# Editing an antibody Fv against ribosomal protein uS15

The target is uS15, a protein of the small ribosomal subunit. Its binding site spans helices and loops, mixing hydrophobic side chains with charged, mostly basic ones.

Target sequence: MYLTKEVKESIFEKHGKGKNDTGSSEGQIALFTHRINHLTEHLKNNRKDYNTERSLVMMVGKRRSLLDYLKKKDILRYRAIIKELGIRK

Starting Fv: VH: QVQLVQSGAEVKKPGSSVKVSCKASGYNFFMSTVSWVRQAPGQGLEWIGGIAPLLETENYNAKFQGRVTITVDKSTTTAYMELSSLRSEDTAVYFCARGRGVVVPRPFDVWGQGTTVTVSS VL: DIQMTQSPSSLSASVGDRVTITCKASQSVDDDLAWYQQKPGKAPKFLIYAASKLQSGVPDRFSGSGSGTDFTLTISSLQPEDFATYFCQQTMSSPFTFGQGTKLEIK

Backbone model:
Amino acid sequence: MYLTKEVKESIFEKHGKGKNDTGSSEGQIALFTHRINHLTEHLKNNRKDYNTERSLVMMVGKRRSLLDYLKKKDILRYRAIIKELGIRK
Amino acid sequence: QVQLVQSGAEVKKPGSSVKVSCKASGYNFFMSTVSWVRQAPGQGLEWIGGIAPLLETENYNAKFQGRVTITVDKSTTTAYMELSSLRSEDTAVYFCARGRGVVVPRPFDVWGQGTTVTVSS
Amino acid sequence: DIQMTQSPSSLSASVGDRVTITCKASQSVDDDLAWYQQKPGKAPKFLIYAASKLQSGVPDRFSGSGSGTDFTLTISSLQPEDFATYFCQQTMSSPFTFGQGTKLEIK
């Protein structure tokens, strides 16, 4: 629990630093990406955790919505964050 | 209703490549995996690899690593398997198959009709 | 890689017989074991998952049992449409290996 909060804060500081909406968008996308990667690894060792698999699907959808928003607002920042985080178009 | 329809038979020369398509319909493509399995004449089944379309994460049998590429086209709900540097021992029927789940491996509950690939000089 | 070994490789039986096919894993696969039926020139048909659970639409004369390394497929009363080749598959770890198959022939 405590490590999850510290990890969230570290990700938000790295990717979401700055006081504008644009910085918040990258921070949220990075946070979802960290959680998606973590849950993906969890599922490899917990093959029958269907509730977590469902949550993963929902998080991918939410990240896509944020990415679509960023793409509409600033295509160069969109391209930068998907490249940095290894997200496919 | 739920269907995987594969591209037609192919005859290839050694050293060439083949790309087989697998069109999915009747279900949510992004809530499933697609795997490729081959069967040489008179032989058993061999898993080649698979892909989870939602994240486009691939998993390959190490035997084929470096020669196989599995991709998806999300807009057409079609999976592809490309096998390069073909040899006569690659002669087989190639199946695509759906696995339930987005990450977790599950048995293959729906199969394509198979695509015969013949590699001969 | 986890090796899956089926026994017997082939078997002859009559309509109405009870048939047992075994599948042995080289290491534990828990209950991550599936069974498939394949007829000549056709794609495999999914029968059983989680070692013992019947797929929807599969007749209840088919049953599976086992966990860990030793698994059994049983057909309680053979029907003419059951003459086919049967494969087990482990789905615990990549590569997701199949047994070599058991051919069930009419006597």

Residues are numbered sequentially along each chain, not by an antibody scheme. Every structure and binding effect here is computed rather than measured. Each variant is compared with the baseline, the best design so far, which is initially the starting Fv.

## Heavy-chain E56R

What verdict would you give heavy-chain E56R for binding uS15?

Prediction: Neutral; computed binding is flat. The glutamate packs against target R88, forming a salt bridge and a backbone hydrogen bond. Arginine gives these up and hydrogen-bonds to the backbone of target K89, which may offset the loss.

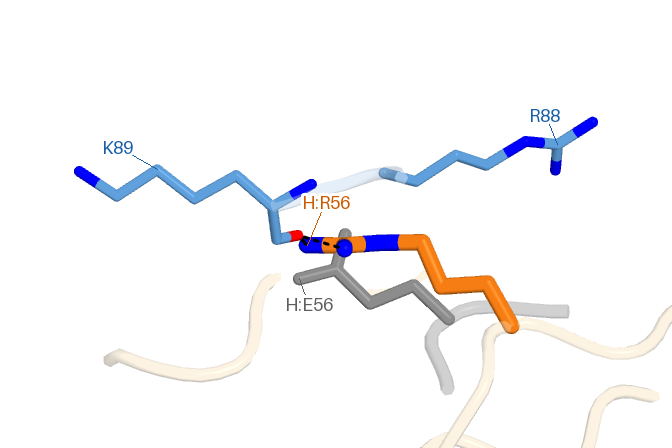
Heavy-chain E56R beside target R88 and K89, with the old side chain gray, the new one orange and target residues blue. Throughout, dashed lines are the polar contacts of just the one model drawn; a bond that most other predictions lack is treated as absent in the text.

## Light-chain D30G

If we introduce light-chain D30G, should we expect the binder to improve?

Prediction: No, expect no meaningful change. Neither aspartate nor glycine keeps a stable contact with the target, so this side chain seems dispensable. Elsewhere, heavy-chain L54 gains contact with target L56, to no evident benefit.

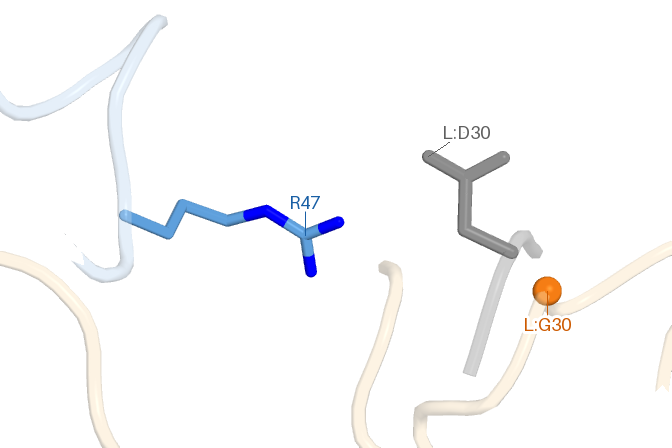
Light-chain D30G shown with target R47.

## Heavy-chain V104D

Is the heavy-chain V104D variant worth pursuing for binding?

Prediction: No, it is modelled to bind worse. This CDR-H3 valine rests against target R47. Aspartate might seem a natural partner for arginine, but the variant cannot be placed reliably. The position may need nonpolar packing more than an opposite charge.

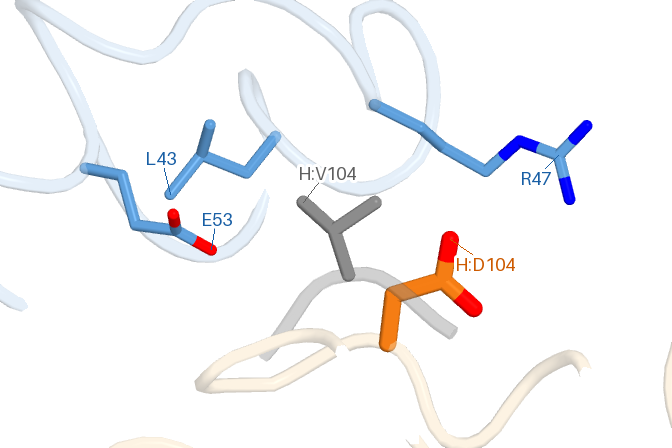
Heavy-chain V104D with target L43, R47 and E53.

## Light-chain D32W

Does light-chain D32W make the Fv less effective at binding uS15?

Prediction: No; it is expected to be about equally effective. The salt bridge from aspartate to target R47 gives way to tryptophan packing against target R47 and K48. Aromatic rings can lie along long basic side chains, which plausibly compensates.

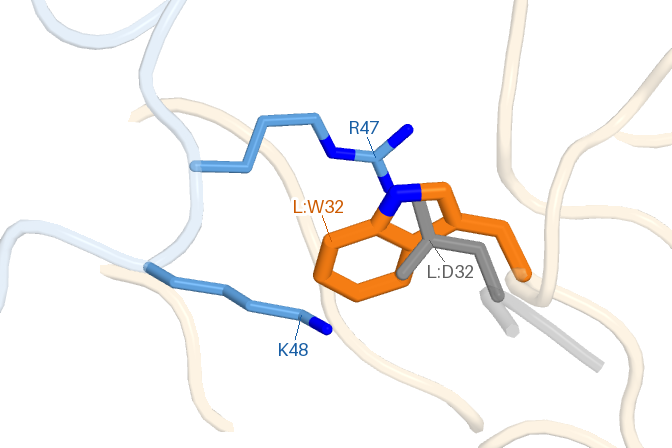
Light-chain D32W with target R47 and K48.

## Light-chain D32F

How would you judge light-chain D32F for binding?

Prediction: Neutral; modelled binding holds level. Phenylalanine also trades the salt bridge for packing against target R47 and K48. An acid and an aromatic ring appear to serve similarly here, and the baseline keeps its aspartate.

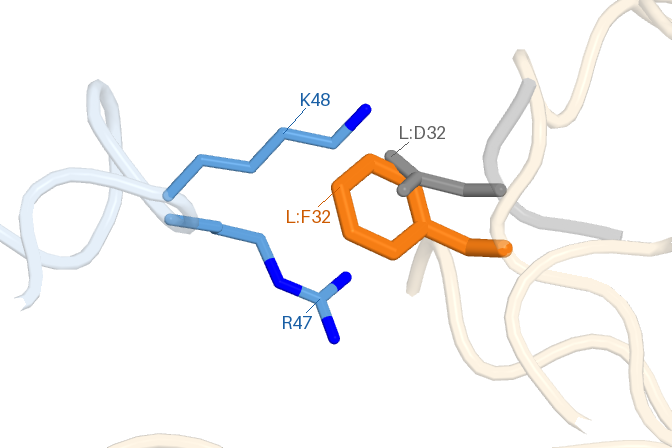
Light-chain D32F with target R47 and K48.

## Heavy-chain L55W

Should we expect an improvement from heavy-chain L55W?

Prediction: No, expect a large decline. This CDR-H2 leucine sits against target I36 and V60, whereas the tryptophan variant has no dependable bound arrangement. Both residues are hydrophobic, so the likely problem is too much bulk against the helices.

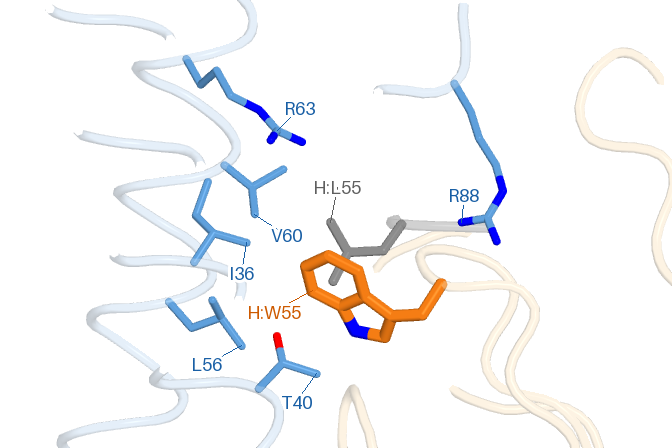
Heavy-chain L55W with target I36, T40, L56, V60, R63 and R88.

## Heavy-chain E56K

Is heavy-chain E56K worth taking further?

Prediction: Not for binding, which is computed to be essentially unchanged. Lysine loses the salt bridge to target R88 but retains the packing and backbone hydrogen bond, and adds a hydrogen bond to the backbone of target K89. With both charge reversals tolerated, the salt bridge seems inessential.

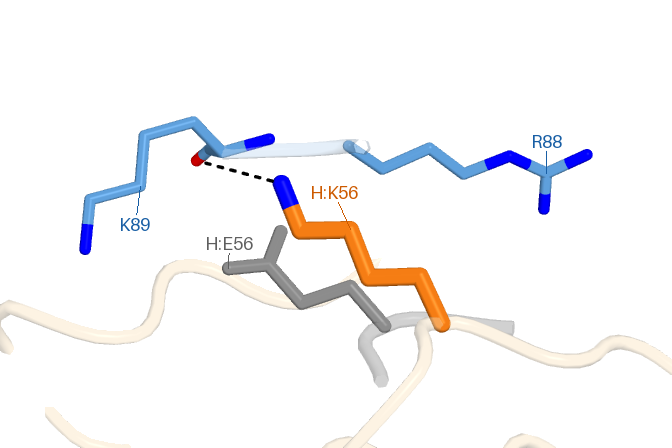
Heavy-chain E56K with target R88 and K89.

## Heavy-chain M31N

Does heavy-chain M31N render the binder less effective?

Prediction: No; predicted binding is about the same. Methionine leans on target V57, which the shorter, polar asparagine only grazes. Heavy-chain V103 gains a backbone hydrogen bond to target E53, so the lost packing may be either minor or compensated.

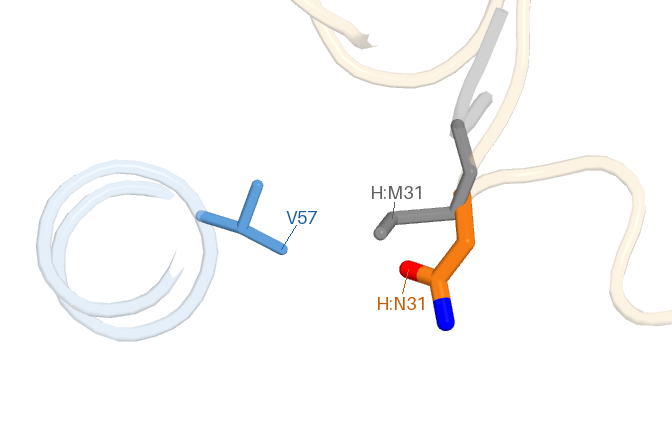
Heavy-chain M31N with target V57.

## Heavy-chain L54F

What is your verdict on heavy-chain L54F?

Prediction: Unfavourable; computed binding goes down. Leucine contacts target V57 and V60, but with phenylalanine the Fv's placement becomes uncertain. A larger, rigid ring may fit this helical surface less well than a branched aliphatic chain.

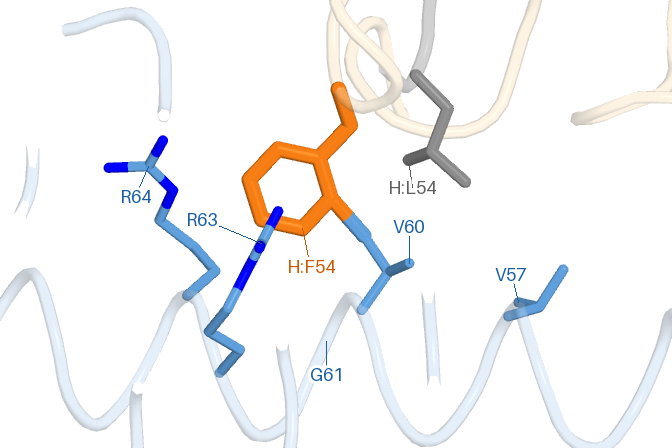
Heavy-chain L54F with target V57, V60, G61, R63 and R64.

## Heavy-chain E56L

If we introduce heavy-chain E56L, should the binder improve?

Prediction: Yes, improvement is expected, and this variant becomes the baseline. Leucine gives up the salt bridge to target R88 while preserving the packing and backbone hydrogen bond. It may lie against the arginine without the cost of stripping water from a charge, a cost that glutamate, lysine and arginine would all face.

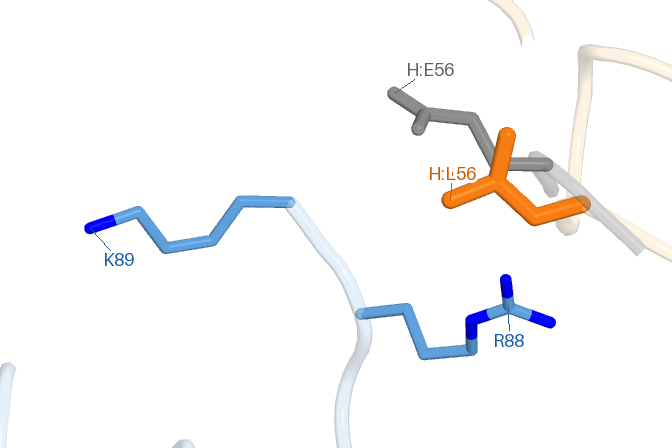
Heavy-chain E56L with target R88 and K89.

## Heavy-chain V102K

Is the heavy-chain V102K variant worth pursuing?

Prediction: No, it is predicted to bind worse. Like valine, lysine makes a backbone hydrogen bond to target E53 and packs against target E53 and V57. Nearby, heavy-chain V103 gains a backbone hydrogen bond to target E53, and heavy-chain V104 reaches target L43. However, heavy-chain L55 loses contact with target I36, L56 and V60. Accommodating lysine may shift the Fv and lift CDR-H2 off that hydrophobic patch.

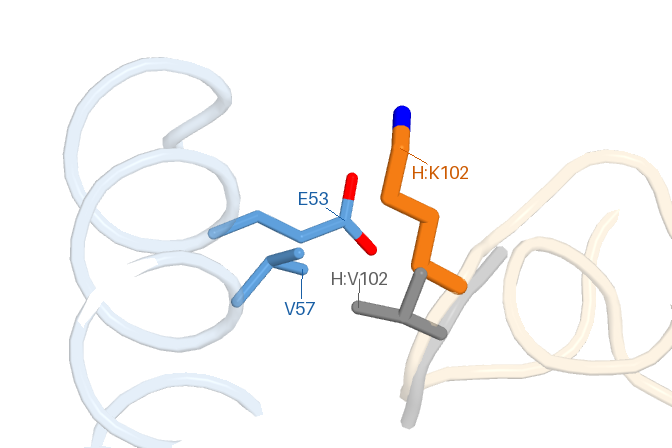
Heavy-chain V102K with target E53 and V57.

## Heavy-chain R106L

Does heavy-chain R106L leave the Fv less effective at binding?

Prediction: Yes, it is expected to be less effective. Arginine forms a salt bridge with target E53, packs against target Y50 and hydrogen-bonds to the backbone of target R47. Leucine merely brushes that R47, while contact with target T40 passes from heavy-chain V103 to heavy-chain L55. Arginine's reach and charged tip probably both matter.

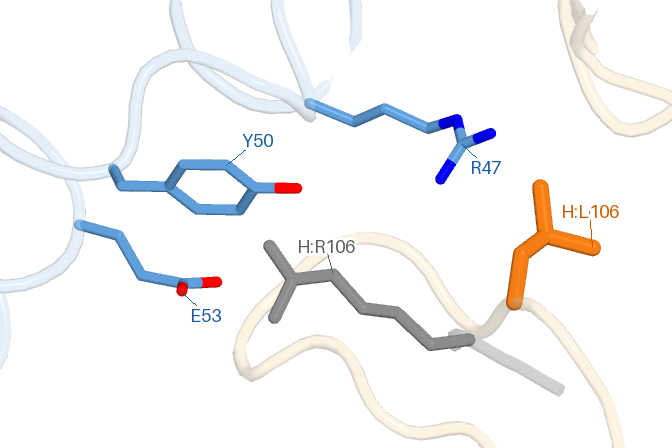
Heavy-chain R106L with target R47, Y50 and E53.

## Heavy-chain F30E

What verdict would you give heavy-chain F30E?

Prediction: Favourable; modelled binding goes up, and the edit joins heavy-chain E56L in the baseline. Phenylalanine has no lasting target contact, whereas glutamate forms a salt bridge with target R64. This new pairing appears to outweigh the lost packing of heavy-chain V103 against target T40.

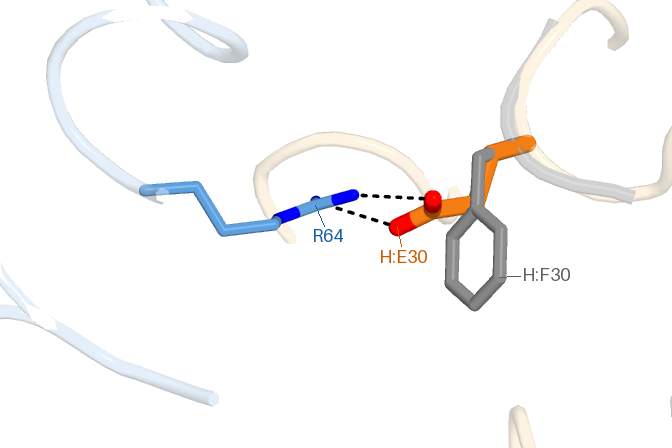
Heavy-chain F30E with target R64.

## Heavy-chain L55V

Should we expect heavy-chain L55V to improve the binder?

Prediction: Yes, a gain is expected, and the edit enters the baseline. Leucine touches target I36 and V60, while valine settles against target L56 instead. Heavy-chain P105 also loses a backbone hydrogen bond to target R47. The contacts alone do not explain the gain, though the contrast with tryptophan suggests that a compact side chain fits best.

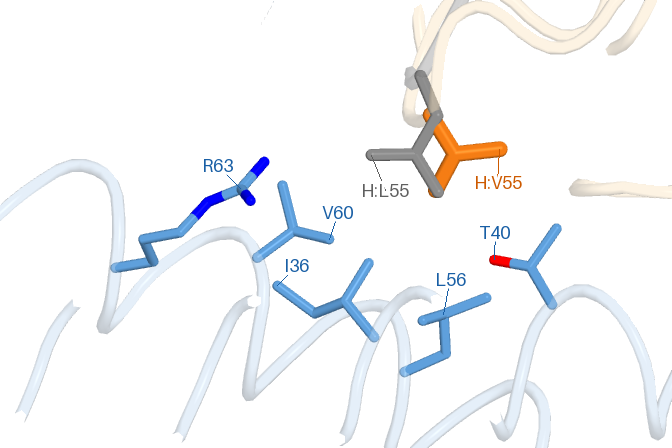
Heavy-chain L55V with target I36, T40, L56, V60 and R63.

## Heavy-chain M31L

Is heavy-chain M31L worth pursuing?

Prediction: Not for binding, which is predicted to stay level, so the baseline stands. Leucine covers target V57 as methionine does, and heavy-chain V104 loses contact with target K44 at no apparent cost. Together with the asparagine result, this suggests a permissive position.

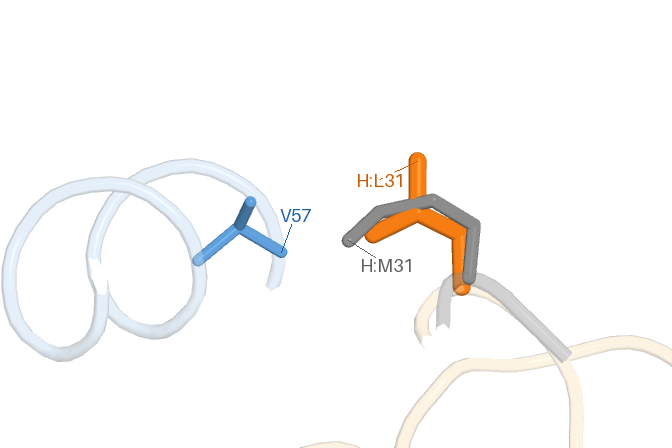
Heavy-chain M31L with target V57.

## What uS15 wants from a binder

The best design carries heavy-chain F30E, L55V and E56L. It is predicted to bind far better than the starting Fv, with moderate confidence in the modelled interface.

Final Fv: VH: QVQLVQSGAEVKKPGSSVKVSCKASGYNFEMSTVSWVRQAPGQGLEWIGGIAPLVLTENYNAKFQGRVTITVDKSTTTAYMELSSLRSEDTAVYFCARGRGVVVPRPFDVWGQGTTVTVSS VL: DIQMTQSPSSLSASVGDRVTITCKASQSVDDDLAWYQQKPGKAPKFLIYAASKLQSGVPDRFSGSGSGTDFTLTISSLQPEDFATYFCQQTMSSPFTFGQGTKLEIK

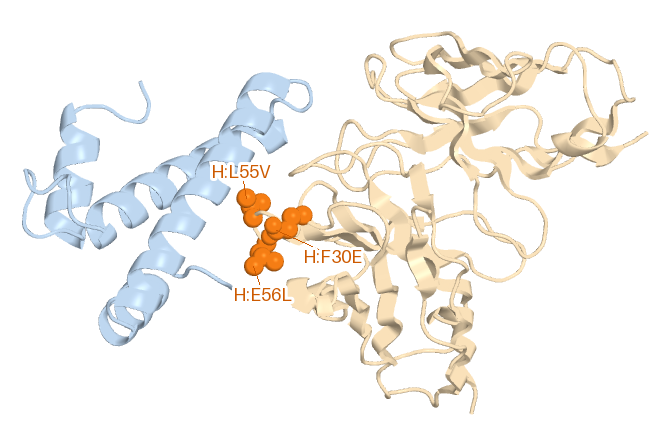
The final complex, with the target pale blue, the binder pale orange and side chains that differ from the start as orange spheres.

In CDR-H2, the predictions favour modest aliphatic side chains: heavy-chain L54 against target V57 and V60, heavy-chain V55 against target L56, and heavy-chain L56 along target R88. In CDR-H3, they prefer valine at heavy-chain positions 102 and 104 to the charged replacements tried.

Charge is favoured at heavy-chain E30, which pairs with target R64, and at heavy-chain R106, which pairs with target E53. Heavy-chain E58 and light-chain D31 also form salt bridges, with target R88 and K48 respectively, but no variant tests them. Heavy-chain position 31 and light-chain positions 30 and 32 tolerate the edits tried.

The predictions argue against aromatic bulk at heavy-chain positions 54 and especially 55, against lysine at heavy-chain 102 or aspartate at heavy-chain 104, and against trading heavy-chain R106 for a shorter, nonpolar side chain.